# Nanobody substitutions against a Gemmobacter HPt domain

The surface this nanobody covers is a largely hydrophobic patch across the helices and N-terminal loop of an HPt domain-containing protein from Gemmobacter, with a few basic side chains alongside. Every structure and outcome here comes from a prediction model's reading of the interface, and none from a lab measurement.

Target: MQFNTLPPEALAPIRDRFLVALRDRESRVQHAVATASTGEPAVLLDDIHKIRGVAPMLGMARLGALAADAEDRLEAWLNASFAPPRMPDDLQSCLRALHHAMREALD

Starting nanobody: QVQLQESGGGLVQPGGSLRLSCAASGSDLAKYNMGWYRQAPGKQREPVAISLVSGATYYAEPVKGRFTISRDNAQNKVYLQMNSLKPEDTAVYYCWLLDDEGIDLSWGQGTQVTVSS

This is the structural model for those sequences.
Amino acid sequence: MQFNTLPPEALAPIRDRFLVALRDRESRVQHAVATASTGEPAVLLDDIHKIRGVAPMLGMARLGALAADAEDRLEAWLNASFAPPRMPDDLQSCLRALHHAMREALD
Amino acid sequence: QVQLQESGGGLVQPGGSLRLSCAASGSDLAKYNMGWYRQAPGKQREPVAISLVSGATYYAEPVKGRFTISRDNAQNKVYLQMNSLKPEDTAVYYCWLLDDEGIDLSWGQGTQVTVSS
Repeated sequence: MQFNTLPPEALAPIRDRFLVALRDRESRVQHAVATASTGEPAVLLDDIHKIRGVAPMLGMARLGALAADAEDRLEAWLNASFAPPRMPDDLQSCLRALHHAMREALD
Repeated sequence: QVQLQESGGGLVQPGGSLRLSCAASGSDLAKYNMGWYRQAPGKQREPVAISLVSGATYYAEPVKGRFTISRDNAQNKVYLQMNSLKPEDTAVYYCWLLDDEGIDLSWGQGTQVTVSS
């Protein structure tokens, strides 16, 4: 099983670029958590979507799963037929968990 | 936005060969990392081969020496030459591109490869 993976150097350039981008994205997620707001919703959705897409390829399955949950919940909230004035508690918790996992990947 | 179109899958006997193609449109492949993953029934998707923007190529151990990834940047195509095929190579094969400085991932729809007597 461990011998059926690519050599470590195969993914290193991809991981390096992902982490550079992740640091910028972490700032926007941190702001969303701190303010319970999206700022620019399309930018935040794009950030989360790209984490969801690439993290599993790099072996960051938990980070990818948290991004998937956050994307689904954020889309559901933003697409509601009326715009609630405040971010739902479950979305706030999900973004907080996502933010924590992003910090761990960057440490 | 890059769109990917795969072809070349099919049914082949053990020991046979297939060449998979992946046509990319909408971008210059010279700027992208690219590769192939596969997924057998009931198993997780696994890497097969990577062609980095640097020109370096890497292969998963089960296919090393039998499969060759290549690209034709002028025609915007990625290839996977598969020789000495075995029943355990039976899977859906997906090409992928990682664009926008390696953070924006695109996948093909997959092509079935079946290796059976």

Numbering runs sequentially along each chain, without an antibody scheme. Initially, the nanobody's CDR1 meets target Ile14, CDR2 lies along the stretch from Leu6 to Ile14, and CDR3 reaches Ala21, Lys50, Val54 and Met57. Each variant is built on, and compared with, the best design so far, called the template.

## 1. L52G, Y58G and Y59L

These CDR2 substitutions are predicted to impair binding severely. In the template, Leu52 rests on target Pro13 and Ile14, Tyr58 covers target Pro7, Glu9 and Ala10, and Tyr59 only grazes the surface. The variant has no reliable pose. Two glycines remove packing and may loosen the backbone, though the individual effects cannot be separated.

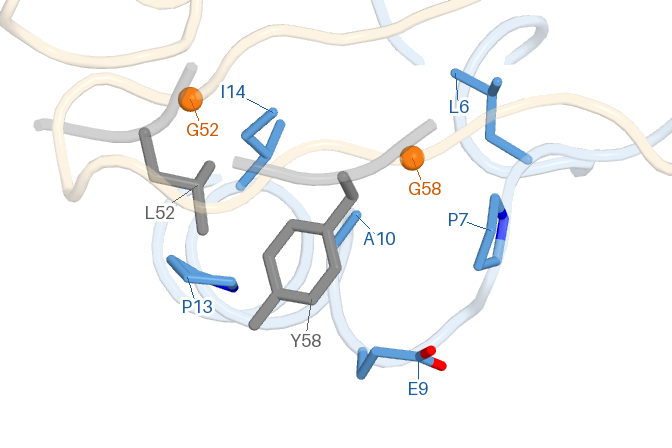
Y58G and L52G near target Pro7, Ala10, Pro13 and Ile14, with old side chains gray, new ones orange and target residues blue. Here and below, any dashes link polar atoms that lie close in one sampled model; the discussion ignores those that don't recur across predictions.

## 2. Y59F, L98H and L105D

This variant is expected to be a much weaker binder, and it cannot be placed with confidence. Y59F merely removes a hydroxyl, but CDR3 loses two leucines: Leu98 on target Ile14, and Leu105 on target Val54 and Met57. Polar replacements, especially a charged aspartate, are plausibly costly against these nonpolar neighbours.

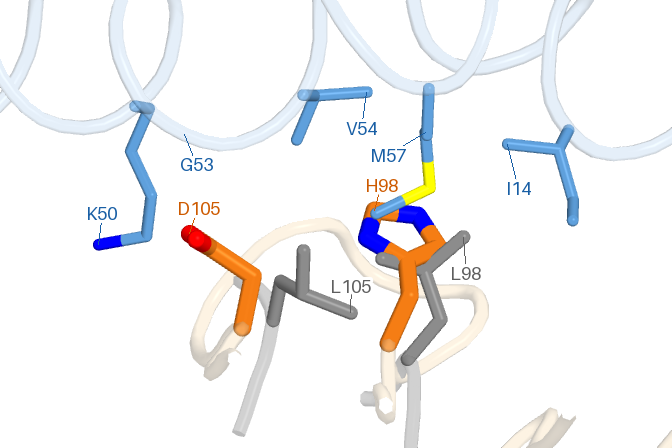
L105D and L98H with target Ile14, Val54 and Met57.

## 3. E101Q and G102Y

Predicted binding is impaired by this CDR3 pair. Both original residues only brush target Arg17, whereas Gln101 and Tyr102 form backbone-mediated hydrogen bonds with target Arg17 and Arg25, respectively. The nanobody also gains contact with target Thr5, while Leu52 leaves target Ile14 and Trp107 leaves target Met57. These trades do not clearly explain the decline.

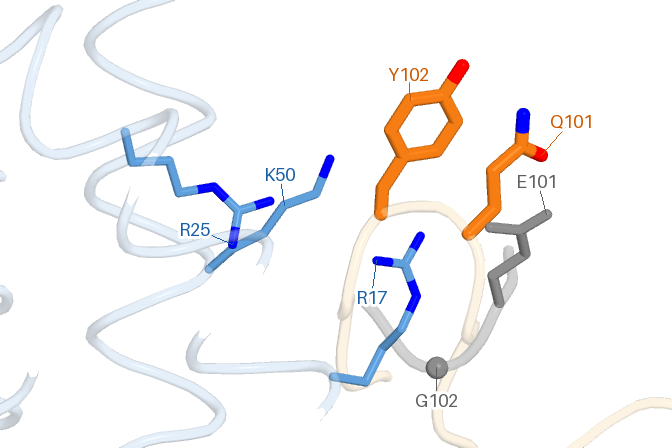
G102Y and E101Q near target Arg17, Arg25 and Lys50, with the old binder laid onto the new pose.

## 4. Y58P

On its own, Y58P is predicted to impair binding sharply. The tyrosine spans target Pro7, Glu9 and Ala10, while proline reaches only Ala10, and framework Trp107 loses target Met57. The smaller footprint may be what hurts on this template.

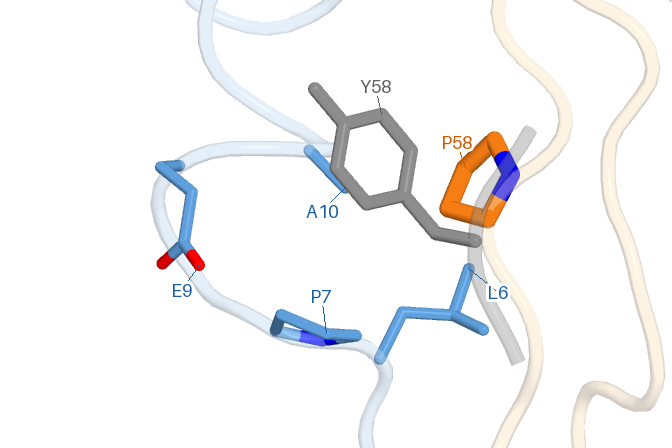
Y58P beside target Pro7, Glu9 and Ala10.

## 5. N33F and G102I

With these substitutions, the nanobody is expected to be a stronger binder. In CDR1, Asn33 touches only target Ile14, while Phe33 covers Pro13 too. In CDR3, Ile102 adds packing against target Lys50 and a backbone hydrogen bond with target Arg25. Leu98 moves from target Ile14 to Val54, and Leu52 also releases Ile14.

Added nonpolar surface is a reasonable explanation, although neither substitution is tested alone. This variant becomes the template.

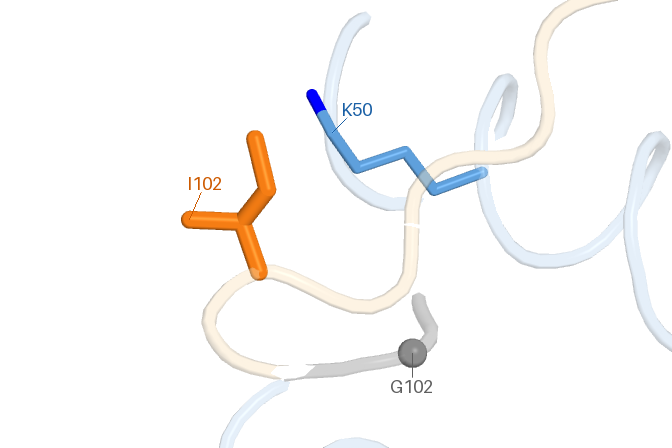
G102I beside target Lys50, with the old binder laid onto the new pose.

## 6. L98Y, D100L and L105Y

Predicted binding stays about level, so the template is kept. Tyr98 spans target Ile14 and Val54. Leu100 trades the aspartate's salt bridge with target Arg17 for packing on Pro13, Ile14 and Arg17, and Tyr105 hydrogen bonds to target His49. However, the pose shifts, and the nanobody loses packing on target Leu6 along with Leu52's hold on target Pro13. Gains and losses appear to cancel.

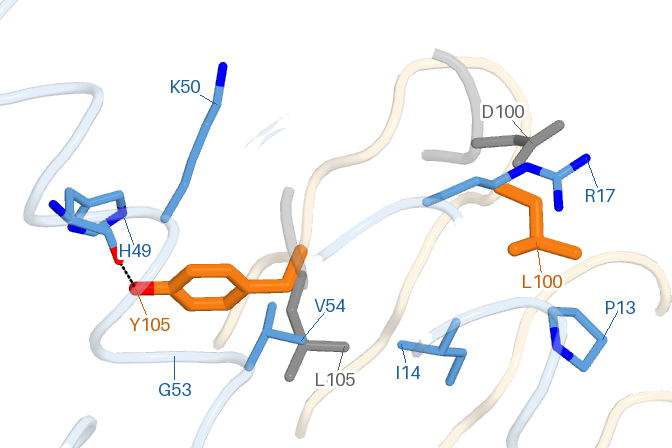
L105Y and D100L among target Pro13, Ile14, Arg17, His49 and Lys50.

## 7. L52F and Y58K

A far weaker binder is expected from this CDR2 pair, and no dependable pose emerges. Phenylalanine may be too bulky where Leu52 meets target Pro13. Lysine could in principle pair with target Glu9, but it lacks the flat ring that Tyr58 lays over target Pro7 and Ala10. Either could be responsible.

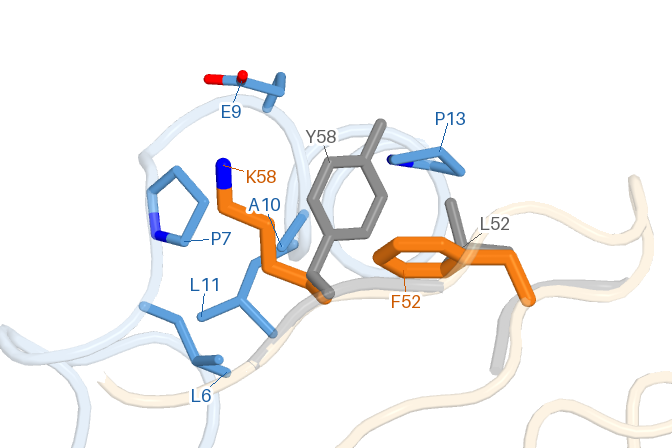
Y58K and L52F near target Pro7, Glu9, Ala10 and Pro13, with the variant laid onto the earlier pose.

## 8. Y58P, D100A and I102T

Together, these are predicted to improve binding, and all are carried forward. Pro58 again touches only target Ala10. Ala100 gives up the salt bridge and packing with target Arg17 but keeps the backbone hydrogen bond. Thr102 similarly keeps its backbone bond with target Arg25 while leaving Lys50. Elsewhere, Leu52 regains target Ile14, and framework Ala60 and Glu61 engage target Thr5, the latter backbone to backbone.

Smaller side chains may let the nanobody seat better. Since Y58P alone fares badly in variant 4, its effect seems to depend on the surrounding sequence.

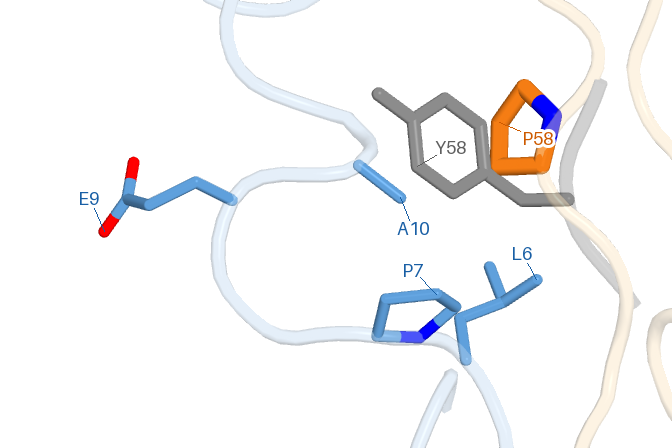
Y58P with target Leu6, Pro7, Glu9 and Ala10.

## 9. L52S and L105V

This pair is predicted to leave binding essentially unchanged and is not adopted. Ser52 loses the leucine's packing on target Pro13 and Ile14. Meanwhile Val105 touches target Gly53 and Val54 as well as Met57, and Leu98 picks up target Val54. Broader CDR3 packing may offset the CDR2 loss.

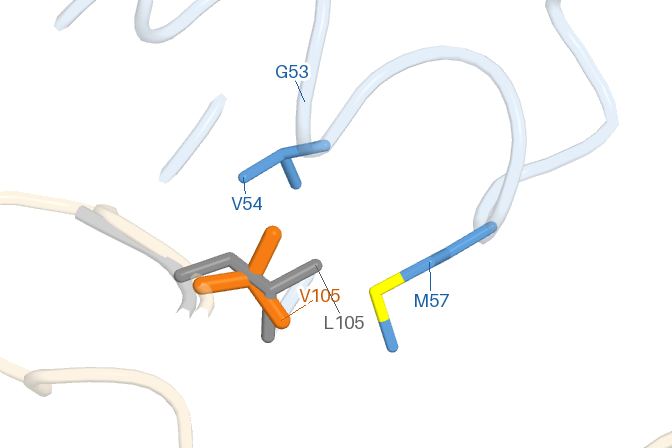
L105V against target Gly53, Val54 and Met57.

## 10. L98M

Methionine at this CDR3 position is expected to give a weaker binder. Leu98 touches target Ile14, while Met98 also reaches Val54 and Met57, and Ala60 slips off target Thr5. The wider contact does not explain the result, though ordering a more flexible side chain could carry a cost.

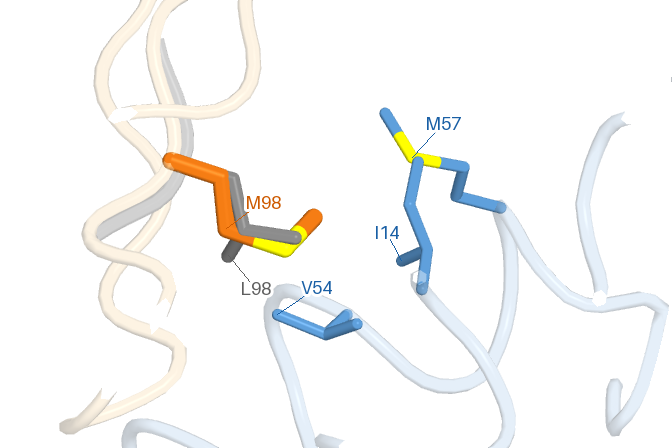
L98M among target Ile14, Val54 and Met57.

## 11. Y59K and I103D

These substitutions are predicted to impair binding. Position 59 stays peripheral, but CDR3 gives up Ile103's packing on target Arg17, Phe18, Ala21 and Val54. Asp103 instead forms a salt bridge with target Arg25 and leans on Lys50. An exposed ion pair probably repays little of the lost hydrophobic burial, though Y59K may contribute too.

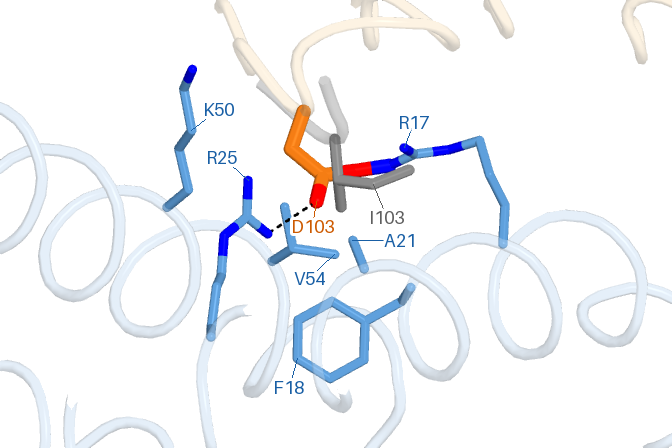
I103D near target Phe18, Ala21, Arg25 and Lys50.

## 12. L98D, T102K and L105F

The model predicts that this CDR3 combination greatly impairs binding. Asp98 swaps packing on target Ile14 for a salt bridge with Arg17, and Lys102 loses the backbone bond with target Arg25. Phe105 moves from target Met57 to Ile14, Lys50 and Val54. As the pose shifts, Leu52 and Ile103 lose hydrophobic contacts, suggesting that new charge pairs again fail to replace packing.

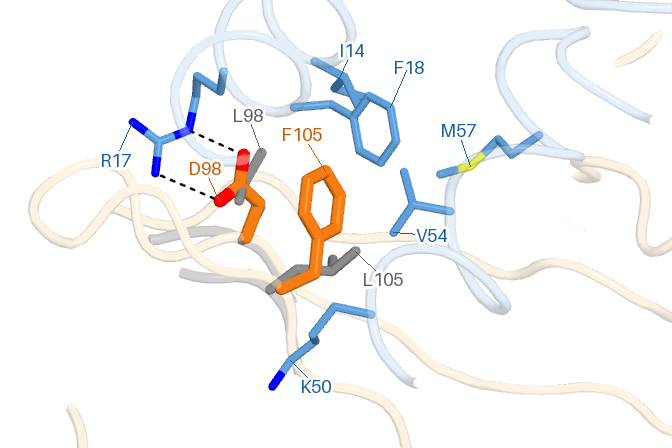
L105F and L98D near target Ile14, Arg17, Lys50 and Val54, with the old binder laid onto the new pose.

## 13. Y59D, L98Y and I103V

Here the expectation is a much weaker binder. Asp59 skims the target's N-terminal loop, and Tyr98 adds target Val54 to Ile14. The shorter Val103 keeps target Ala21 and gains a backbone bond with Lys50, but loses Arg17, Phe18 and Val54. The pose also shifts away from target Leu6. Underfilling the site beside Phe18 is one possible cause.

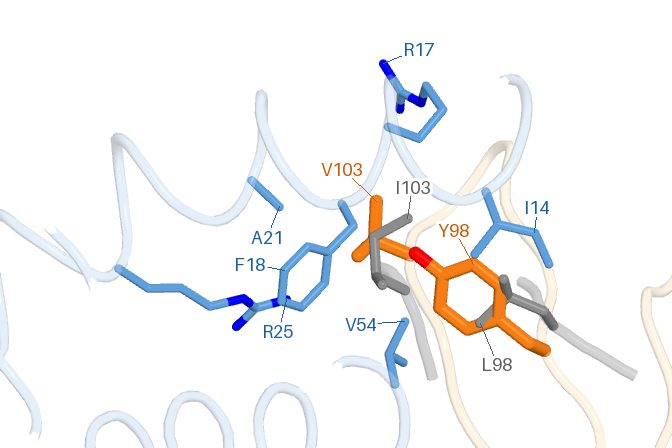
I103V and L98Y with target Ile14, Arg17, Phe18, Ala21 and Val54.

## 14. I103L

This single substitution is predicted to improve binding and enters the template. Leu103 keeps target Arg17 and Phe18 while releasing Ala21 and Val54. Nearby, Thr102 gains a backbone hydrogen bond with target Lys50 and Leu105 gains target Gly53, although Leu98 and Asp104 lose contacts. Leucine and isoleucine are isomers, so the benefit presumably comes from shape: branching farther from the backbone may let CDR3 settle better.

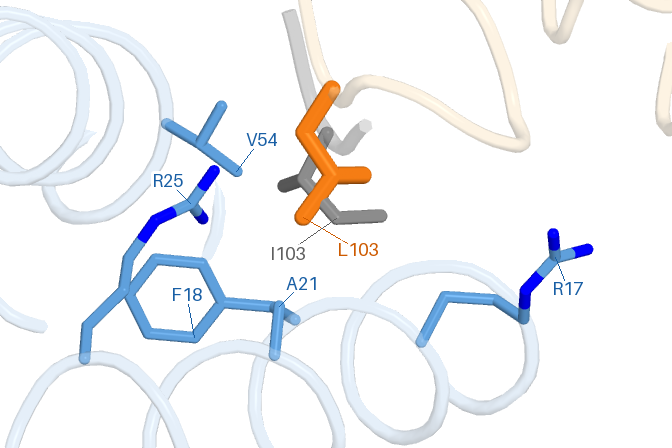
I103L beside target Arg17, Phe18, Ala21 and Val54.

## 15. Y59I, T102A and L103Y

Binding is predicted to be heavily impaired. Ile59 stays marginal, and Ala102 preserves the backbone bond with target Lys50. Tyr103 retains target Arg17 and Phe18, adds Val54, and hydrogen bonds to the backbone of Ile14 and Phe18. These contacts do not account for so large a drop, although the ring may be too big for the site.

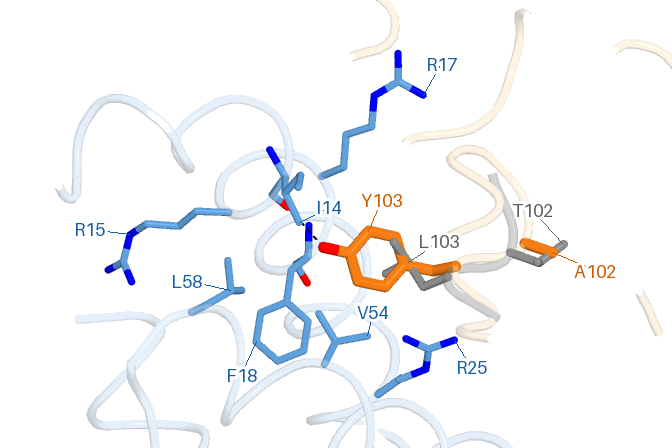
L103Y and T102A near target Ile14, Arg17, Phe18 and Val54.

## 16. F33Y and L103Q

The resulting nanobody is expected to be a far weaker binder. Tyr33 keeps target Pro13 and Ile14 but loses Arg17. Gln103 replaces packing on target Arg17 and Phe18 with hydrogen bonds to Arg25 and the Arg17 backbone. As with aspartate, a polar group seems a poor trade here, though F33Y may share the blame.

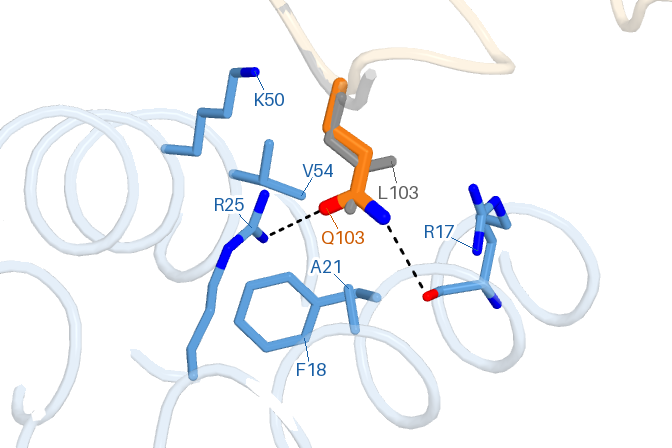
L103Q among target Arg17, Phe18 and Arg25.

## 17. E101H

No real change in binding is predicted, and the template stands. Glu101 hardly meets target Arg17, while His101 forms a backbone hydrogen bond with it. This CDR3 side chain probably contributes little directly.

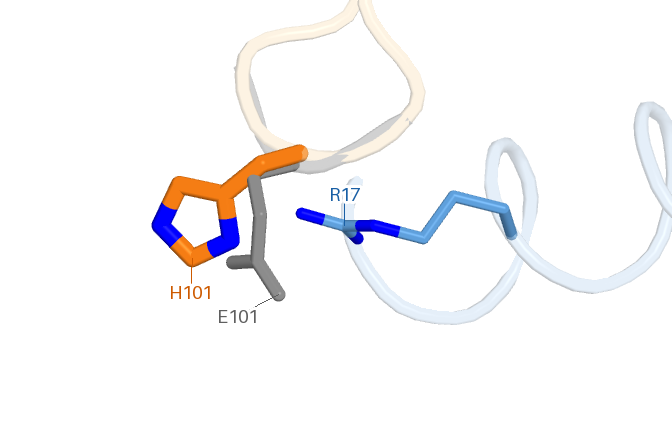
E101H beside target Arg17.

## What the predictions favor

The best design is variant 14, which differs from the start by N33F, Y58P, D100A, G102T and I103L. It is expected to be a much stronger binder than the starting nanobody, and its interface is modelled with confidence.

Final nanobody: QVQLQESGGGLVQPGGSLRLSCAASGSDLAKYFMGWYRQAPGKQREPVAISLVSGATPYAEPVKGRFTISRDNAQNKVYLQMNSLKPEDTAVYYCWLLDAETLDLSWGQGTQVTVSS

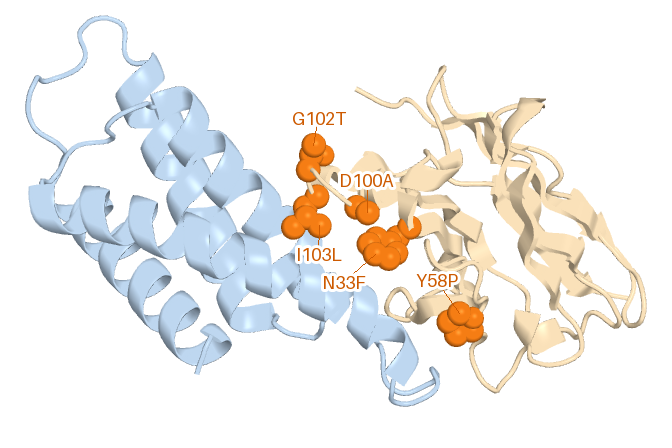
The whole final complex, with the target pale blue, the binder pale orange and side chains that differ from the start as orange spheres.

The predictions favor well-fitted hydrophobic side chains on the helices. Nanobody Phe33 and Leu52 cover target Pro13 and Ile14, Leu103 meets target Arg17 and Phe18, and Trp96 and Leu105 share target Met57. Position 103 has the clearest evidence: leucine beats isoleucine directly, while variants carrying aspartate, glutamine, valine or tyrosine all fall behind. Leucine is also preferred over methionine at 98.

Small residues suffice at 100 and 102, which make backbone hydrogen bonds with target Arg17 and Lys50. Pro58 rests on target Ala10, but is favored only alongside other substitutions. The framework holds the target's N-terminal loop, with Pro47 on Leu6 and backbone pairing from Arg45 to Gln2 and from Glu61 to Thr5.

The main thing to avoid is trading hydrophobic packing at 98, 103 or 105 for charge, even when a salt bridge results. Tyr59 is also safer left alone, since every variant replacing it does worse, although it is never changed in isolation.